Biochemist: Which surface of our target, an SRPBCC family protein, does this minibinder cover?

The target: MGRLVEDIHIHAAAEEVFGRIEATGSYGEWLPRCFREVDGADGAFVATLALPLRAEAVRLEPAEVNAAMLHFRAAEGGEAFDSLTWHLNAEGPREVHLELQAVYTPAGGFPGAIFDMLVLRSYRRQALRDALWRLKYVLEGNTPPSEGDPA

The starting binder: MSRRRRLRALQRAERLYEAYQRFRRLAQSLKRQGGLSPSEVERIDRLRRRFRDYVDDEYDREYRRYYRYRRAA

Modelled complex:
């Protein structure tokens, strides 16, 4: 079982941040391109997470929500995450600490877990970091950097 | 400038951001313990915000440069 936690500071009101992470229908507007075919509705979302040598289905539905937390659990067929959780801590009027936790099970049993540890985990971590930074750009009124789409 | 050089620069900015996060957690812990005067709390918060703004700017700069060079390479 793998676990990744990434965090970021966002210069926005907690209500703005929570509203944005709750709006799964707009995730495709800001998620990094390693999340492909992003589609969200009714608090749930799906995508394909592109990793080196593999693609993993993302299928997440809300399981627990409160003023400071949005917890997703895997729906049937989800591969990339067993769960995904947003935690918000308001540190001032326009000062939010946002944490994103992913829990996942590497495919392929023990050999797959070793491949994840040596290769895939760093790409999963980068995907989460990119997601947080792109979200920060959007919430702070900036345009996220181009990801070098070749056309 | 090479893509490898850009990646190392981004990784350094990333480690600096992680150092800020450790400082943030320490500062919160000290405030919860209640041993600080109001003026000491204010000074710690000013330092935390200055450190935060510095690491945000550094990461933003290196992030934008990395994606530009990654695409070009």
């Amino acid at each position: 079982m793998g676990r990744l936690v990434e965090d970021i500071h966002i210069h926005a009101a907690a209500e703005e941040v929570f509203g944005r992470i709750e709006a799964t229908g707009s995730y495709g507007e800001w998620l990094p391109r390693c999340f492909r075919e992003v589609d969200g509705a009714d608090g749930a979302f799906v995508a394909t997470l592109a990793l080196p040598l593999r693609a993993e289905a993302v299928r997440l539905e809300p399981a627990e929500v409160n003023a400071a937390m949005l917890h997703f659990r895997a729906a049937e067929g989800g591969e990339a995450f067993d769960s995904l959780t947003w935690h918000l801590n308001a540190e001032g009027p326009r000062e939010v600490h946002l944490e994103l936790q992913a829990v996942y099970t590497p495919a392929g049993g023990f050999p797959g877990a070793i491949f994840d540890m040596l290769v895939l985990r760093s790409y999963r971590r980068q995907a989460l970091r990119d997601a947080l930074w792109r979200l920060k750009y959007v919430l702070e009124g900036n345009t996220p950097p181009s990801e070098g789409d070749p056309a | 400038m090479s893509r490898r050089r850009r990646l190392r620069a981004l990784q350094r900015a990333e480690r600096l951001y992680e150092a800020y996060q450790r400082f943030r957690r320490l500062a919160q812990s000290l405030k919860r313990q209640g041993g600080l005067s109001p003026s000491e709390v204010e000074r710690i918060d000013r330092l935390r915000r200055r450190f935060r703004d510095y690491v945000d700017d550094e990461y933003d700069r290196e992030y934008r440069r990395y994606y530009r060079y990654r695409r070009a390479a």

Structural biologist: Its two helices cover a target helix bearing Arg129, Trp133 and Tyr137, strands bearing Asp7, His9, Glu91 and His97, and a loop around Pro145. All structures and binding outcomes here are computed, not measured.

Biochemist: True or false: swapping the binder's tyrosine 63 to phenylalanine would outperform the parent, meaning our best design so far.

Structural biologist: False, they are predicted to roughly tie, so the parent stays. The ring still meets the target's Trp133, Tyr137 and Pro145, and the lost hydrogen bond to Asp130 seems dispensable.

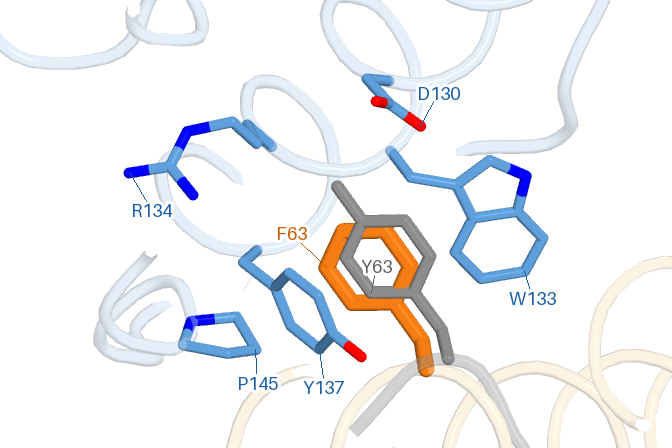
Tyrosine 63 to phenylalanine, old side chain gray and new orange, with target Asp130, Trp133 and Tyr137 in blue. In every panel, a dashed line is a polar contact in that particular model; the text follows the consensus of the predictions, so the two can differ.

Biochemist: True or false: tyrosine 63 to histidine changes binding very little.

Structural biologist: False; predicted binding deteriorates sharply, with no reliable placement. A smaller, more polar ring probably suits that hydrophobic patch poorly.

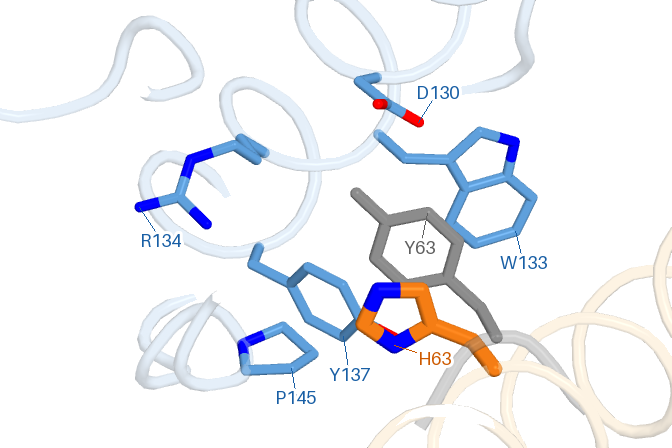
Tyrosine 63 to histidine, overlaid on the parent's pose near target Trp133 and Tyr137.

Biochemist: Would tyrosine 17 to arginine make the binder better?

Structural biologist: Probably not; it models worse, and its position is uncertain. Tyrosine touches the target's Ile8 and Trp133 and bonds to the His9 backbone, a setting that may disfavor a flexible, charged chain.

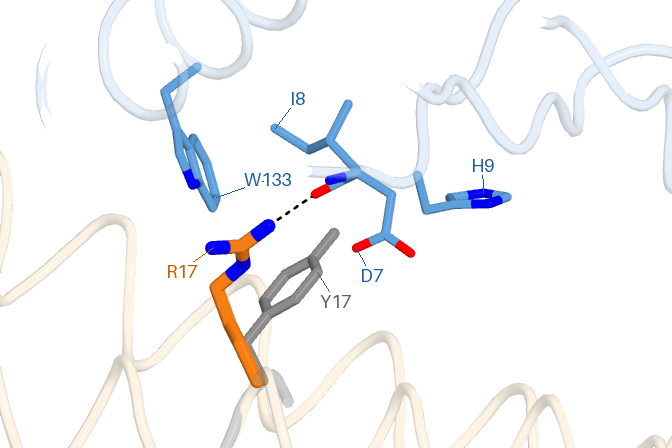
Tyrosine 17 to arginine, near target Ile8, His9 and Trp133.

Biochemist: Tell me plainly whether tyrosine 17 to glycine helps or harms.

Structural biologist: It harms predicted binding, and no clear docking emerges. Glycine removes the ring's packing surface and may loosen the helix.

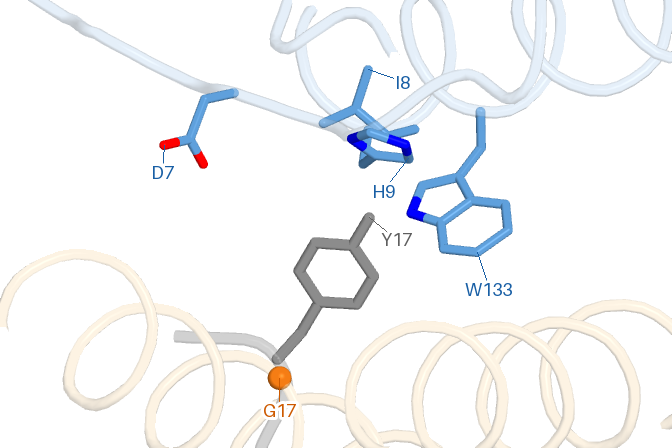
Tyrosine 17 to glycine, beside target Ile8 and Trp133.

Biochemist: Arginine 24 to tyrosine with arginine 71 to alanine: keep or toss?

Structural biologist: Keep; predicted binding improves greatly, making this the parent. Position 24 gives up a salt bridge to target Glu91 and a hydrogen bond to His97, but lays a ring against that histidine. Position 71 remains peripheral, while binder Tyr17 gains a hydrogen bond to target Trp133. Aromatic packing may help, though neither swap is tested alone.

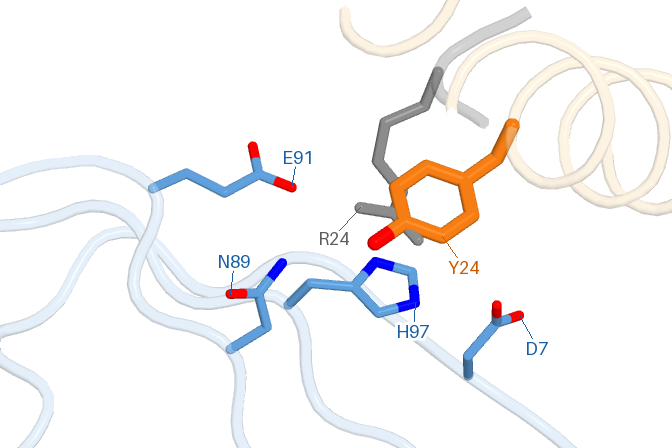
Arginine 24 to tyrosine, near target Glu91 and His97.

Biochemist: What would you expect from arginine 48 to phenylalanine, aspartate 60 to phenylalanine and arginine 64 to histidine?

Structural biologist: Expect much weaker binding. Position 48 loses its salt bridge to target Glu91, while target Tyr137 loses a hydrogen bond from 60 and most contact with 64. The new rings apparently cannot compensate.

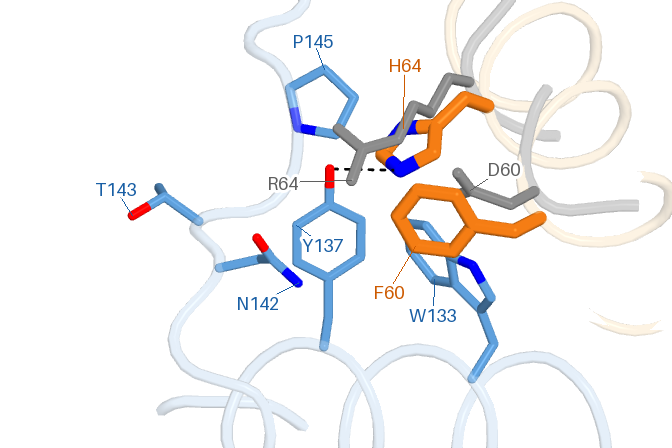
Aspartate 60 to phenylalanine and arginine 64 to histidine, around target Trp133 and Tyr137.

Biochemist: True or false: arginine 52 to threonine would outperform the parent.

Structural biologist: False, it is predicted to underperform badly. Threonine still touches target His9, but seems too short to hydrogen-bond there and has no charge to pair with Glu91.

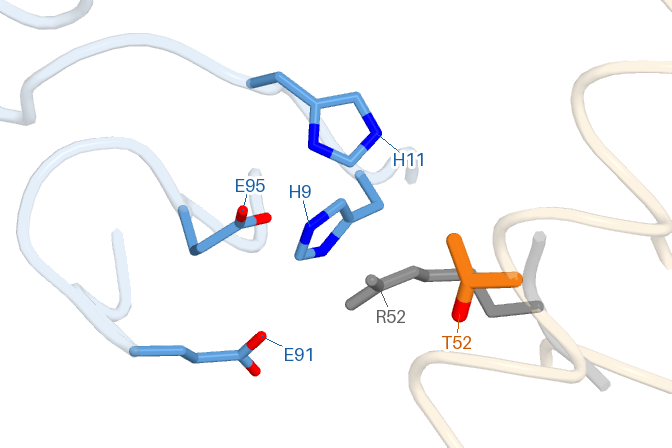
Arginine 52 to threonine, near target His9 and Glu91.

Biochemist: True or false: aspartate 60 to tyrosine makes little difference.

Structural biologist: False; modelled binding deteriorates greatly. Aspartate fits against the target's Trp133 and hydrogen-bonds to Tyr137. With tyrosine, the binder sits differently and bonds to target Glu140, perhaps because the original fit accommodates the bulk poorly.

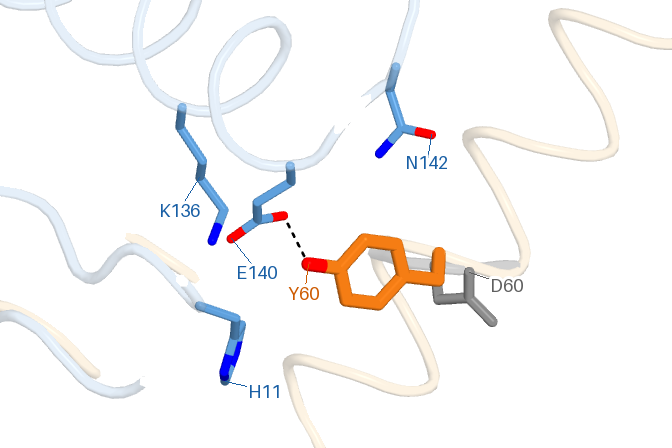
Aspartate 60 to tyrosine, with the parent overlaid on the new pose near target Lys136 and Glu140.

Biochemist: Would glutamate 18 to glutamine, arginine 25 to lysine and tyrosine 63 to valine improve things?

Structural biologist: Probably not; the prediction looks worse. Salt bridges vanish from 18 to target Arg129 and from 25 to target Asp7 and Glu99. Valine reaches the target's Trp133 but misses Tyr137 and Pro145. Any of these losses could matter.

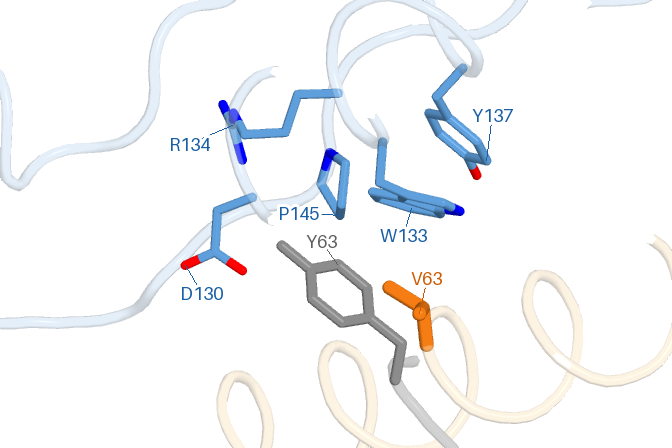
Tyrosine 63 to valine, near target Trp133, Tyr137 and Pro145.

Biochemist: Plainly, does tyrosine 17 to leucine with arginine 48 to proline help or harm?

Structural biologist: It harms predicted binding severely. Leucine keeps contact with target Arg129 but loses Trp133 and the Asp7 backbone. Proline forfeits the salt bridge to target Glu91 and may distort the binder's second helix.

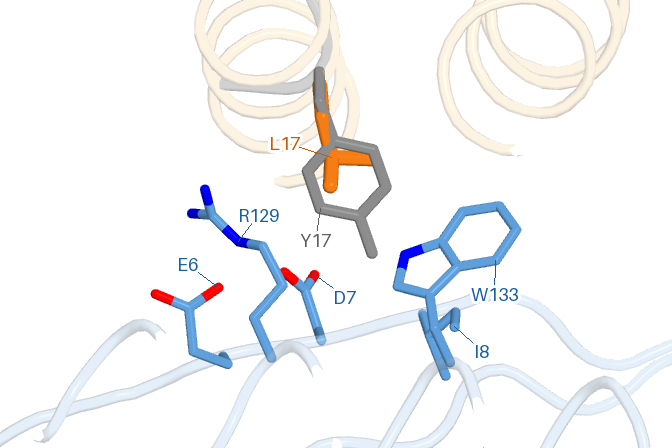
Tyrosine 17 to leucine, near target Asp7, Arg129 and Trp133.

Biochemist: Tyrosine 24 to glutamine, aspartate 53 to glutamine and aspartate 56 to tryptophan: keep or toss?

Structural biologist: Toss; computed binding worsens greatly, without a dependable arrangement. Binder Asp53 only grazes target His11, so I suspect the lost ring against target His97 or crowding where 56 meets target Trp133, but this step cannot separate them.

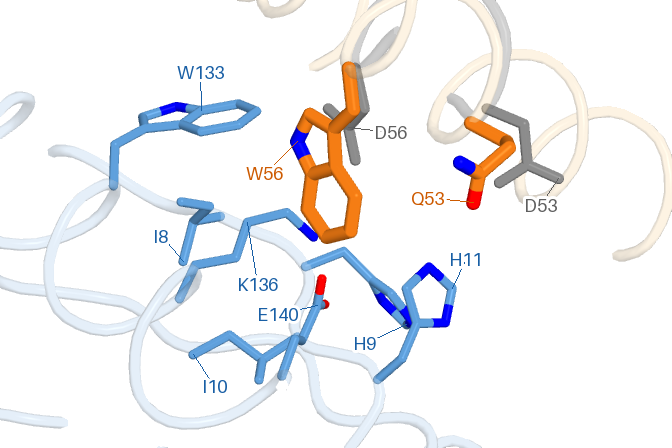
Aspartate 56 to tryptophan and aspartate 53 to glutamine, overlaid on the parent's pose near target His11 and Trp133.

Biochemist: What would you expect from tyrosine 17 to aspartate, arginine 25 to lysine and tyrosine 59 to arginine?

Structural biologist: Expect far weaker binding, with no trustworthy placement. Both tyrosines lie against the target's Arg129 and Trp133, and charged replacements probably cover that surface poorly. Binder Arg25's salt bridges are also at risk.

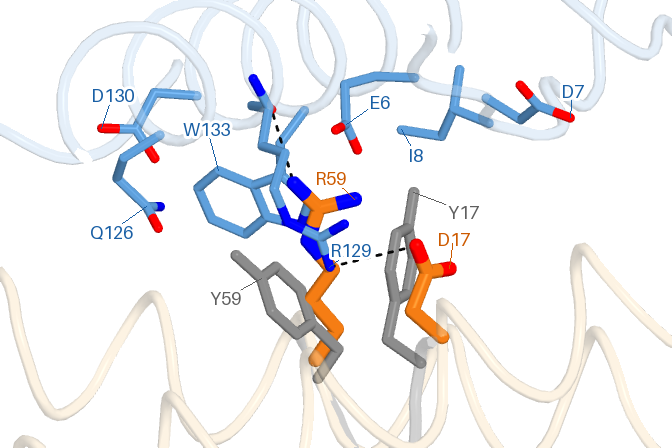
Tyrosine 17 to aspartate and tyrosine 59 to arginine, around target Arg129 and Trp133.

Biochemist: True or false: glutamine 28 to glutamate with aspartate 60 to glutamine would beat the parent.

Structural biologist: False, it is predicted to fall far behind. Position 28 hardly engages either way. Position 60 loses target Trp133, as does a hydrogen bond from binder Tyr17, and its bond to target Tyr137 now involves backbone. These shifts don't fully explain so large a drop.

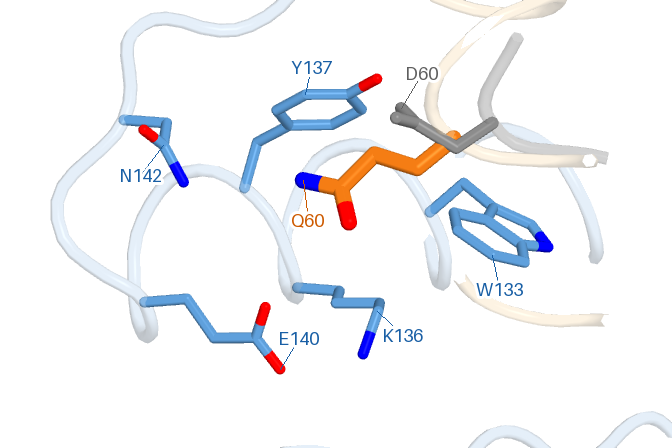
Aspartate 60 to glutamine, near target Trp133 and Tyr137.

Biochemist: True or false: glutamate 14 to asparagine changes binding very little.

Structural biologist: False; predicted binding improves, and this becomes the parent. Glutamate only brushes the target's Gln126 and Arg129, whereas asparagine hydrogen-bonds to both, and binder Tyr59 also bonds to that glutamine. A short amide that both donates and accepts seems to suit this pair.

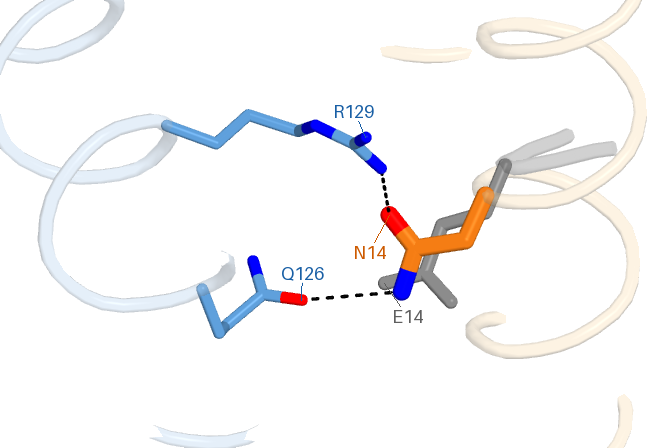
Glutamate 14 to asparagine, beside target Gln126 and Arg129.

Biochemist: Would tyrosine 24 to threonine make the binder better?

Structural biologist: Probably not; it models far worse, with docking unresolved. Threonine likely cannot cover target His97 as the ring does, and it favors helices less.

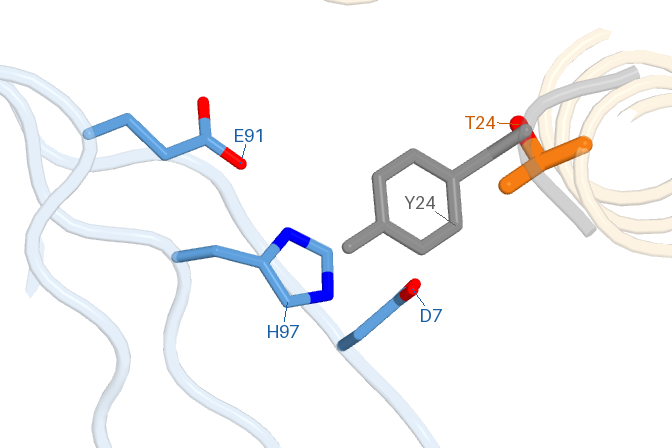
Tyrosine 24 to threonine, near target His97.

Biochemist: Tell me whether leucine 10 to phenylalanine, tyrosine 17 to phenylalanine and tyrosine 63 to phenylalanine together help or harm.

Structural biologist: They help predicted binding, and all carry forward. Position 10, previously without steady contact, now rests on target Gln126. Phe17 loses its hydrogen bonds but stays against target Arg129 and Trp133, while Phe63 adds that tryptophan to its contacts. Broader packing may explain the gain, though no single swap can claim it.

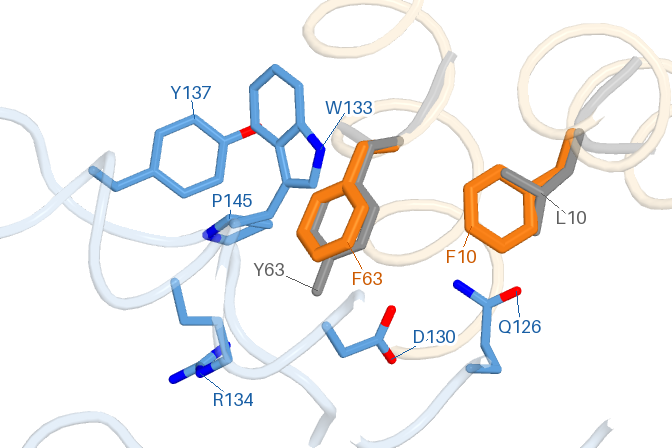
Tyrosine 63 to phenylalanine and leucine 10 to phenylalanine, with target Gln126, Trp133 and Tyr137.

Biochemist: Tyrosine 59 to valine with arginine 64 to histidine: keep or toss?

Structural biologist: Toss; predicted binding worsens sharply, leaving no convincing complex. In the parent, Tyr59 engages target Gln126 and Trp133, while Arg64 lies along target Tyr137 and Pro145 and bonds to the Thr143 backbone. Shorter replacements probably cannot span those gaps.

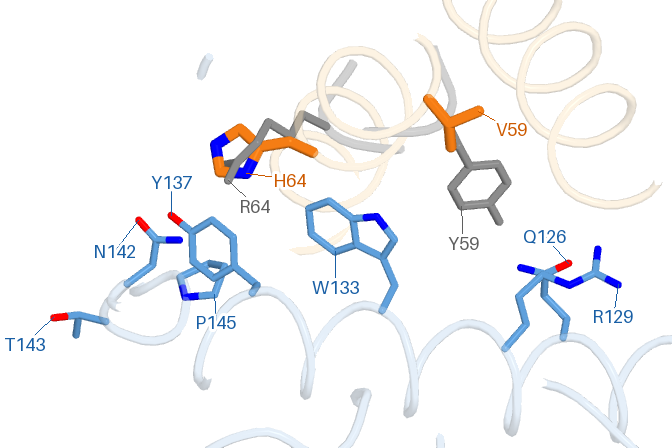
Tyrosine 59 to valine and arginine 64 to histidine, near target Trp133, Tyr137 and Thr143.

Biochemist: Which design comes out best?

Structural biologist: This one, predicted to bind far better than the start: MSRRRRLRAFQRANRLFEAYQRFYRLAQSLKRQGGLSPSEVERIDRLRRRFRDYVDDEYDREFRRYYRYRAAA

It carries Phe10, Asn14, Phe17, Tyr24, Phe63 and Ala71, and its interface is modelled with confidence.

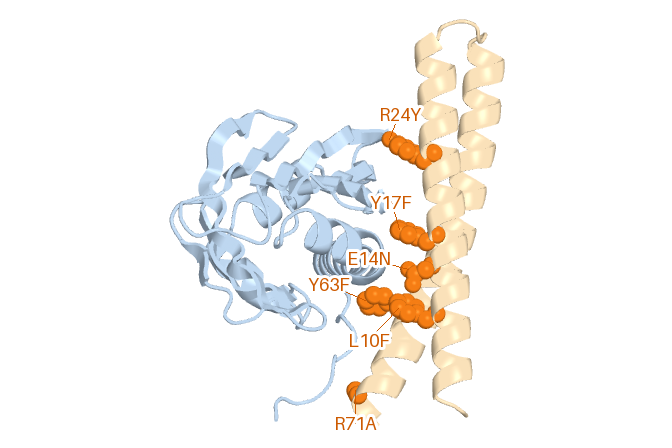
The final complex, target pale blue and binder pale orange, with changed side chains as orange spheres.

Biochemist: So what does this target want from a binder?

Structural biologist: The predictions favor aromatic rings at binder positions 17, 59 and 63 around target Trp133, and at 24 against target His97. The hydroxyls at 17 and 63 appear optional. Near target Gln126, they favor a short amide at 14 and possibly a ring at 10.

They also favor a compact aspartate at 60 beside target Tyr137 and a long arginine at 52 reaching target His9. Binder Glu18, Arg25, Arg48 and Arg64 look worth keeping, though that evidence comes from combined swaps. They disfavor trading the central rings for small or charged residues, histidine at 63, extra bulk at 60 and probably proline within a helix.